The surface our nanobody covers is a largely hydrophobic patch of strands and a nearby helix, edged by loops and lysines. It belongs to a phage-related protein from the Microgenomates group.

The target: MYKIVYYTSPSGKSPIKEFINRSEARLRRKIVRQIDYLEEFGLTVQNRYLRKLSGTPLWESRILGGDNTRIISVAVIEKTVVVLHIFKKKSNKTPPGDIKISLQRYKGLTKYT

The starting nanobody: ELQLVESGGGLVQAGGSLTVSCAASGFIFRLSPMGWSRQAPGKERELVAAILRNGITIYADTVKGRFTISRDNAKNTLYLQMNSLKPEDTAMYYCAKIEIDMDGSDYYWGQGTQVTVSG

A model of the two together, with the target as the first chain:
Amino acid sequence: MYKIVYYTSPSGKSPIKEFINRSEARLRRKIVRQIDYLEEFGLTVQNRYLRKLSGTPLWESRILGGDNTRIISVAVIEKTVVVLHIFKKKSNKTPPGDIKISLQRYKGLTKYT
Amino acid sequence: ELQLVESGGGLVQAGGSLTVSCAASGFIFRLSPMGWSRQAPGKERELVAAILRNGITIYADTVKGRFTISRDNAKNTLYLQMNSLKPEDTAMYYCAKIEIDMDGSDYYWGQGTQVTVSG
Repeated sequence: MYKIVYYTSPSGKSPIKEFINRSEARLRRKIVRQIDYLEEFGLTVQNRYLRKLSGTPLWESRILGGDNTRIISVAVIEKTVVVLHIFKKKSNKTPPGDIKISLQRYKGLTKYT
Repeated sequence: ELQLVESGGGLVQAGGSLTVSCAASGFIFRLSPMGWSRQAPGKERELVAAILRNGITIYADTVKGRFTISRDNAKNTLYLQMNSLKPEDTAMYYCAKIEIDMDGSDYYWGQGTQVTVSG
């Protein structure tokens, strides 16, 4: 089993919890199901739900069924996964801003300055 | 040169409390993820608590709610407050500097401080 930790800002608020809480019940259940997969299997096997973003430490989970929702995660220590960002894809391509937010949050967790 | 010096260990009765400390030098303390690991005789080393650069704390399930990790960046000191101690908490406690990258985590350990819980 893996420990799942939600990103929190320096103020202690979690944009992850806020997104989940504002989601419609059907989407919220799908998000929780994907987080349950991460808790069980971690960031080790790519499949139709989970892929590594090339050239980064980031992994992307996809919410299937037309919700256009993505979850960005990273491994930070053994058996710990941080959920960095959740967003809806607004176009047919991955928004550069959401990747930038995710990388910025990752760099704030580790040794990068 | 990287140095991690733990202190504050000792003998304590079950149900008691103890704080261990780690004086750190040789790196930029405030920018580094830090943690506490423990190792009991005949057991593998276990990470019990970590604090990430941005202040996010992570605890092993065995200590959650009883242990609190904290840091004082002005003093370059890491702390572990241990409450409601149990005999199974008996171990050598090691301060760790943690380096996280795409391939996993690397740990740099101190010499440790012994915590013994009787009863």

Every structure and binding outcome here is computed, not measured. Mutations are always in the binder, whose residues are numbered sequentially rather than by an antibody scheme.

## Mutant 1

Introduce tyrosine in place of Arg53 and leucine in place of Ile100, and predicted binding falls sharply. Arg53 lay along the target's helix, and Ile100 against target Val76, Ile77 and Thr110. No reliable pose emerges to show which change matters.

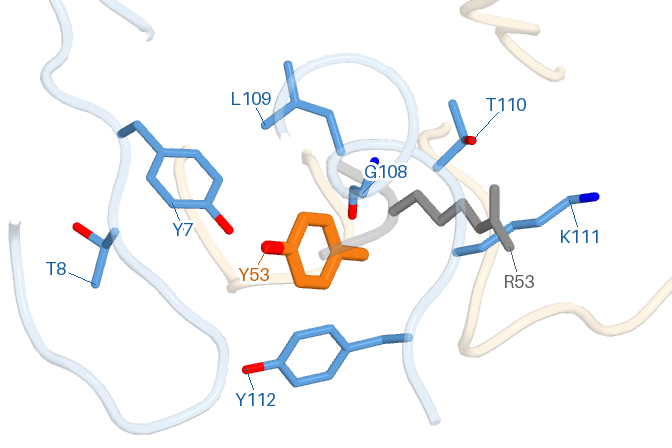
Tyrosine in place of Arg53 near target Leu109, with the old side chain gray, the new orange and target residues blue. Throughout, dashed lines are the polar contacts of just the one model drawn; the text goes by what most predictions agree on, which may be fewer bonds.

## Mutant 2

Relative to the start, asparagine in place of Leu31 with proline in place of Ser105 strengthens the predicted association. Asn31 rests against target Lys111, which leucine only grazed. Proline trades serine's hydrogen bond to the target's Val76 backbone for packing against Ile77. Either could help, and this becomes the current lead.

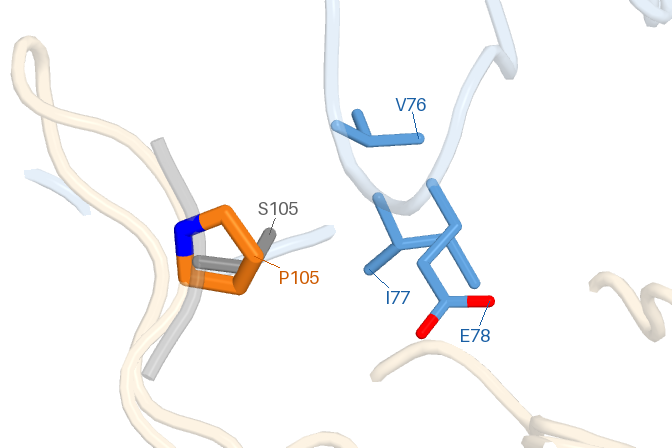
Proline in place of Ser105, beside target Val76, Ile77 and Glu78.

## Mutant 3

Now take valine in place of Arg53 and threonine in place of Asp106. Modelled binding is stronger, so both carry forward. Valine loses arginine's hydrogen bond to the target's Lys107 backbone, keeps the backbone bond to Leu109 and adds contact with Thr110. Binder Thr106, like the aspartate, makes no lasting contact, though it may still contribute.

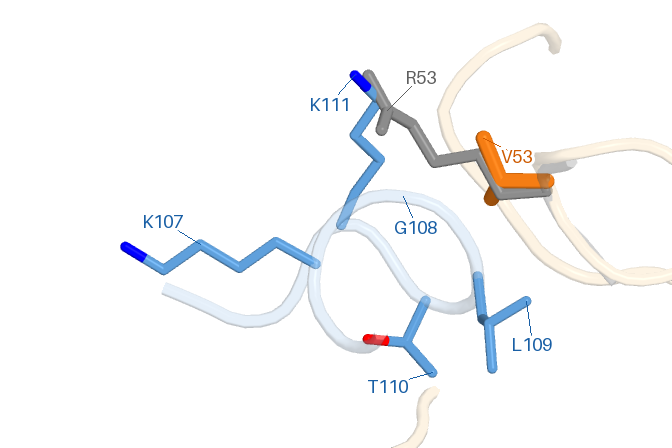
Valine in place of Arg53, along target Lys107 to Lys111.

## Mutant 4

Think of glycine in place of Ala50 with proline in place of Leu52 as a major predicted downgrade. Leu52 leaned on target Leu109, while Ala50 skimmed target Ile77. The mutant cannot be placed confidently, perhaps because glycine and proline disturb the shape of CDR2.

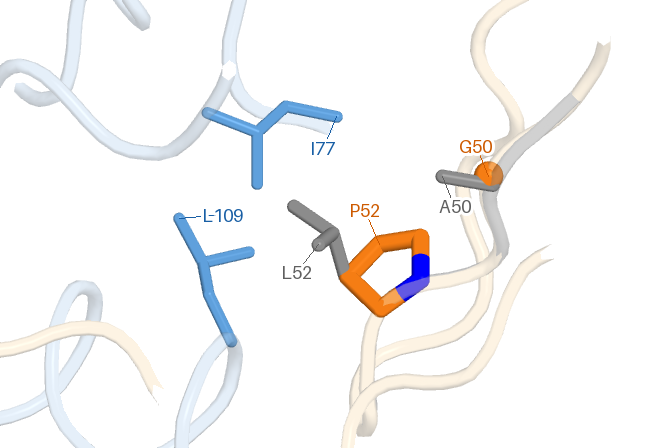
Binder Gly50 and Pro52, laid onto the earlier pose, near target Ile77 and Leu109.

## Mutant 5

With glutamate in place of Val53 and valine in place of Asn54, estimated affinity is far below the current lead's. There is no trustworthy pose, but valine's side chain cannot reproduce asparagine's hydrogen bond to the target's Thr8 backbone, and glutamate would bring charge beside target Leu109.

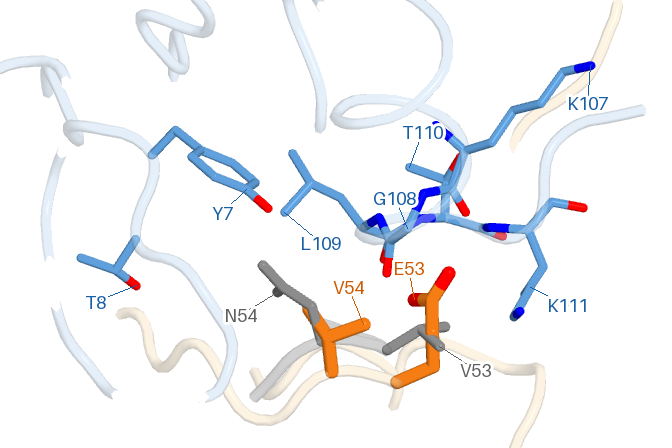
Binder Glu53 and Val54, laid onto the earlier pose, near target Thr8 and Leu109.

## Mutant 6

Put tryptophan in place of Asp101 and arginine in place of Tyr107, and you get a steep decline in predicted binding. Asp101 contacted target Tyr112, and Tyr107 brushed target Ile77 and Glu78. Without a dependable pose, the cause stays open.

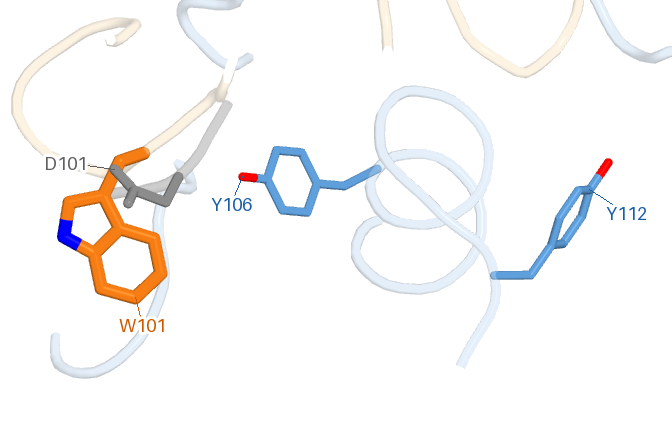
Tryptophan in place of Asp101, near target Tyr106 and Tyr112.

## Mutant 7

Relative to the current lead, valine in place of Leu52 with serine in place of Asp101 greatly weakens the modelled association. Valine still reaches target Leu109, but binder Asn54 no longer does, and serine drops the contact with target Tyr112. Either loss could matter.

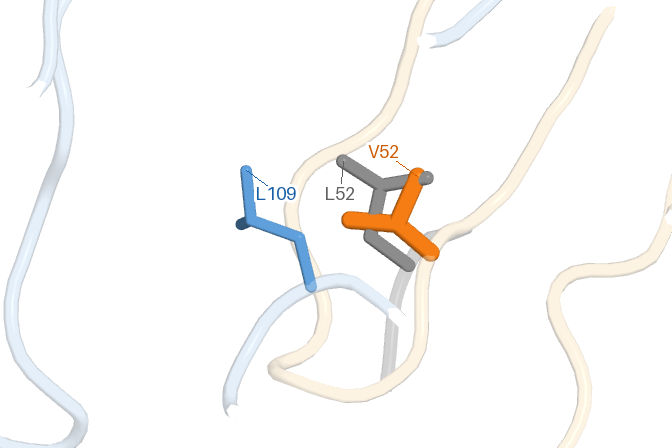
Valine in place of Leu52, beside target Leu109.

## Mutant 8

Next comes tyrosine in place of Ile58, predicted to bind far more weakly. Isoleucine touched target Lys3, Ile77 and Thr80; tyrosine keeps only Ile77. Binder Asn54 also loses its hydrogen bonds to target Thr8 and Gly108, suggesting that the bulky ring displaces CDR2.

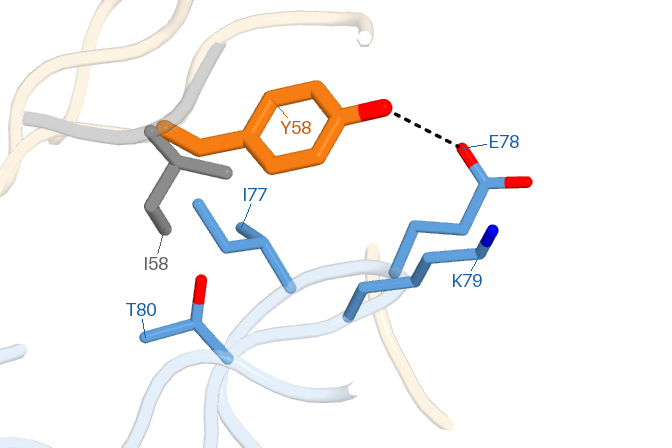
Tyrosine in place of Ile58 near target Ile77 and Thr80, with the old binder laid onto the new pose.

## Mutant 9

Think of tyrosine in place of Val53 with tryptophan in place of Ile56 as a large computed downgrade. Tryptophan gains target Val5 and Val82 but leaves Tyr7, while the binder loses hydrogen bonds to target Thr8 and Lys3. The rings may be too large to fit together with those bonds.

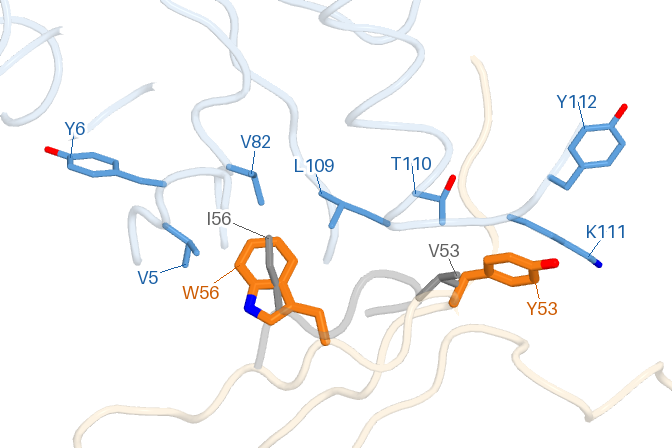
Binder Tyr53 and Trp56, near target Val5, Val82 and Leu109.

## Mutant 10

With histidine in place of Pro33 and tyrosine in place of Ile100, estimated affinity is much lower. Both original residues met target Thr110, and Ile100 also met target Val76. Crowding is plausible, but the pose is too uncertain to tell.

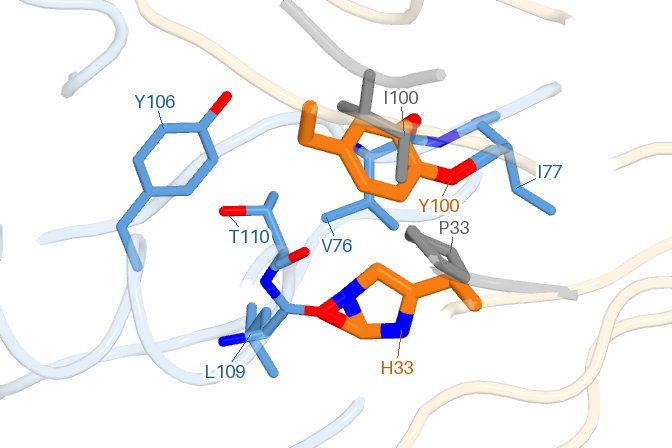
Binder His33 and Tyr100, near target Val76 and Thr110.

## Mutant 11

Introduce tyrosine in place of Asn31 and leucine in place of Ile58, and predicted binding declines. Tyrosine only grazes target Lys111, where asparagine rested, and leucine keeps target Ile77 and Thr80 but loses Lys3. Looser contact with either lysine may be responsible.

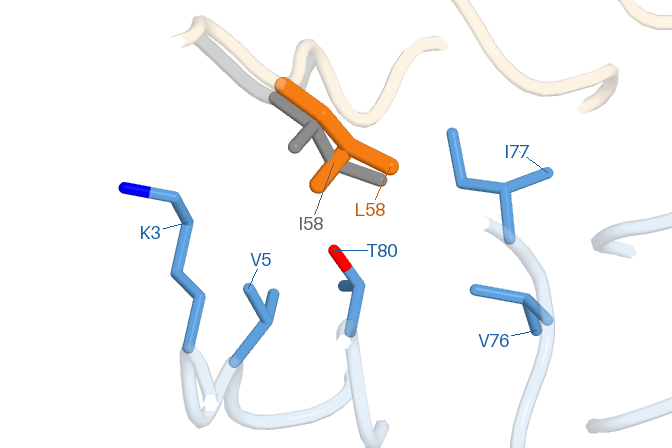
Leucine in place of Ile58, near target Lys3, Ile77 and Thr80.

## Mutant 12

Relative to the current lead, methionine in place of Ile56 strengthens the predicted association, and it carries forward. It keeps target Tyr7 and Leu109 and adds Val5 and Val82, while binder Leu47 picks up target Ile77. A long, flexible side chain seems to fill this hydrophobic patch without upsetting nearby hydrogen bonds.

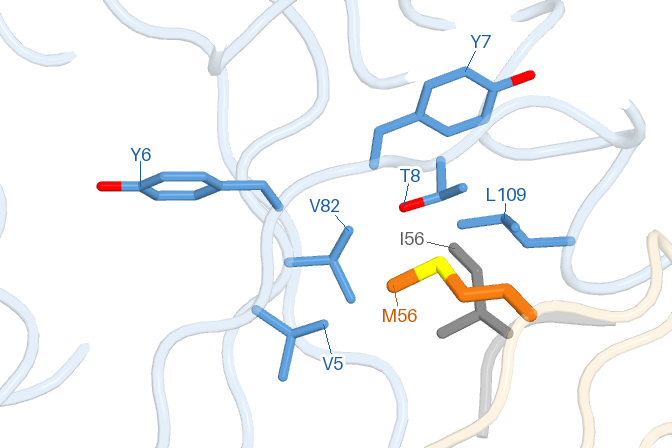
Methionine in place of Ile56, among target Val5, Tyr7, Val82 and Leu109.

## Mutant 13

Now take phenylalanine in place of Tyr107, which is modelled to bind more weakly. The ring settles against target Glu78, which tyrosine scarcely reached, and other contacts appear too. These gains do not explain the decline.

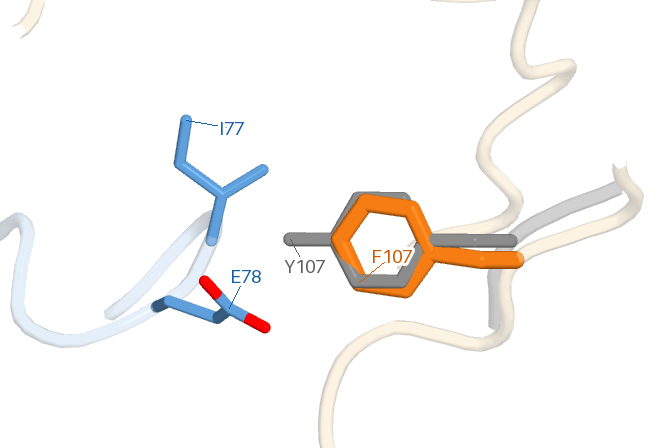
Phenylalanine in place of Tyr107, beside target Ile77 and Glu78.

## Mutant 14

Think of valine in place of Leu52, this time alone, as a severe predicted downgrade. Valine retains target Leu109, yet binder Asn54 again loses that contact, and binder Asp101 loses target Tyr112. Leucine's extra reach probably helps seat the wider interface.

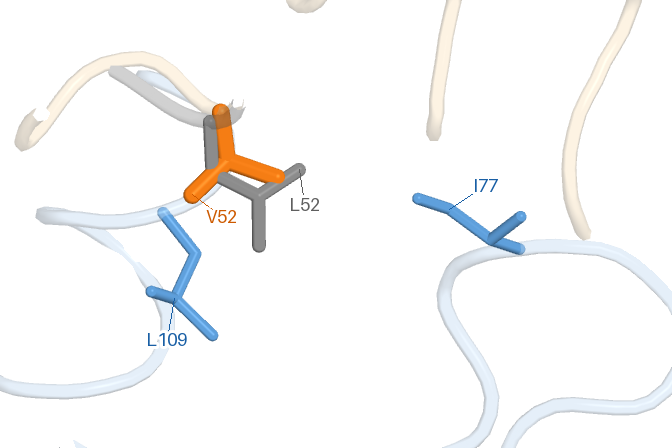
Valine in place of Leu52, near target Ile77 and Leu109.

## Mutant 15

With arginine in place of Val53 and isoleucine in place of Met56, estimated affinity is lower. Arginine regains its hydrogen bond to target Lys107 but loses Thr110, and isoleucine holds only target Tyr7. The restored bond apparently cannot repay the lost packing.

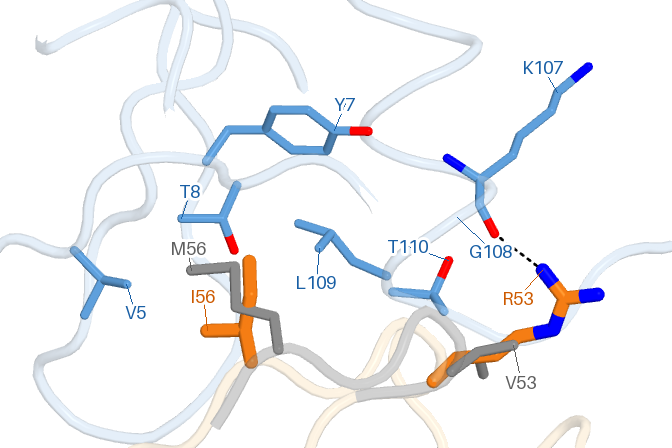
Binder Arg53 and Ile56, near target Tyr7, Lys107 and Leu109.

## Mutant 16

Put serine in place of both Asn54 and Pro105, and predicted binding drops steeply. Ser54 keeps the backbone bond to target Gly108 but loses the bond to Thr8, probably for lack of length. Ser105 gives up proline's close fit against target Ile77. We cannot separate the two effects.

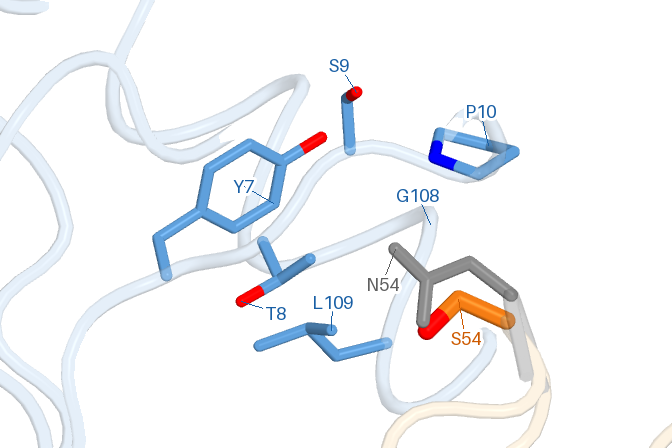
Serine in place of Asn54, near target Thr8 and Gly108.

## Mutant 17

Relative to the current lead, glycine in place of Asn31 with glutamate in place of Leu52 greatly weakens the computed association. No convincing pose remains. Glycine removes the side chain beside target Lys111, and a charge likely sits poorly against target Leu109.

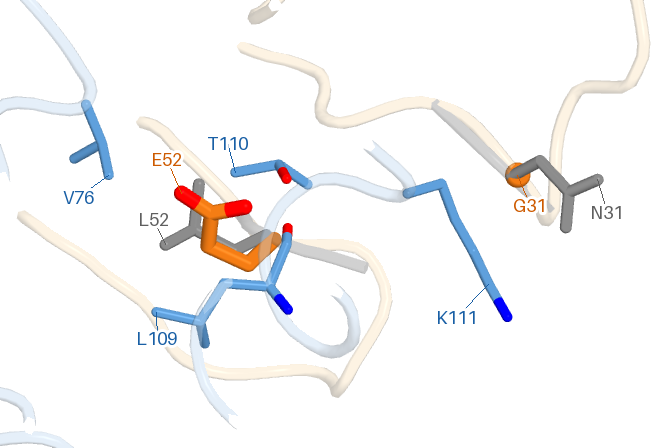
Binder Gly31 and Glu52, laid onto the earlier pose, near target Leu109 and Lys111.

## Mutant 18

Consider serine in place of Arg30 and alanine in place of Val53. Predicted binding is about unchanged, so the current lead stays. Alanine preserves valine's contacts with target Leu109 through Lys111. Ser30 adds a backbone hydrogen bond to target Lys111 where arginine had no steady contact, while packing elsewhere is both gained and lost.

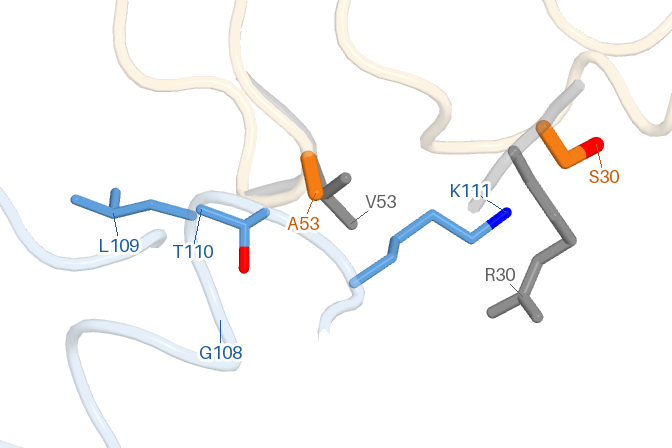
Binder Ser30 and Ala53, along target Gly108 to Lys111.

## What the target wants

The best design is mutant 12, predicted to bind far better than the start. It carries Asn31, Val53, Met56, Pro105 and Thr106.

Its sequence: ELQLVESGGGLVQAGGSLTVSCAASGFIFRNSPMGWSRQAPGKERELVAAILVNGMTIYADTVKGRFTISRDNAKNTLYLQMNSLKPEDTAMYYCAKIEIDMDGPTYYWGQGTQVTVSG

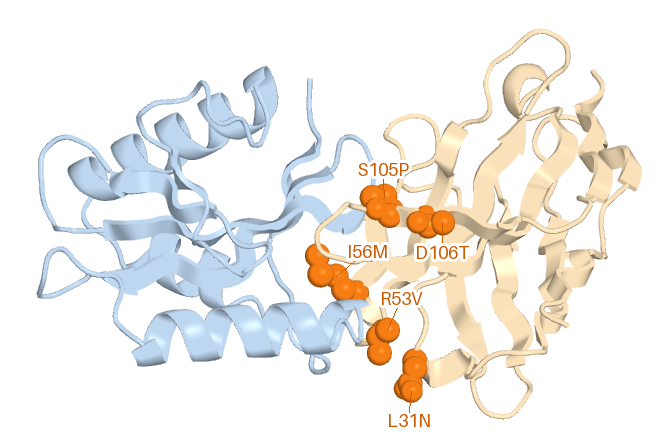
The final complex, with the target pale blue, the binder pale orange and side chains changed from the start as orange spheres.

The predictions favor a closely fitted CDR2 around target Leu109. That means leucine at binder position 52, asparagine at 54 to bond with the target's backbone, methionine at 56 to span the hydrophobic patch, and isoleucine at 58. Position 53 bonds through its own backbone, and a small side chain, valine or alanine, appears sufficient.

Around that core, the favored design sets Ile100 and Pro105 against target Val76 and Ile77, Asp101 and Met102 against target Tyr112, and Asn31 against target Lys111. Binder Asp61 forms a salt bridge with target Lys3.

The predictions argue against shortening binder Leu52, placing tyrosine at 58 or removing the hydroxyl of Tyr107. Less certainly, because those mutations came in pairs, they also discourage replacing Asn54, putting charge or proline at 52, and adding bulky rings at 53, 56, 100 or 101.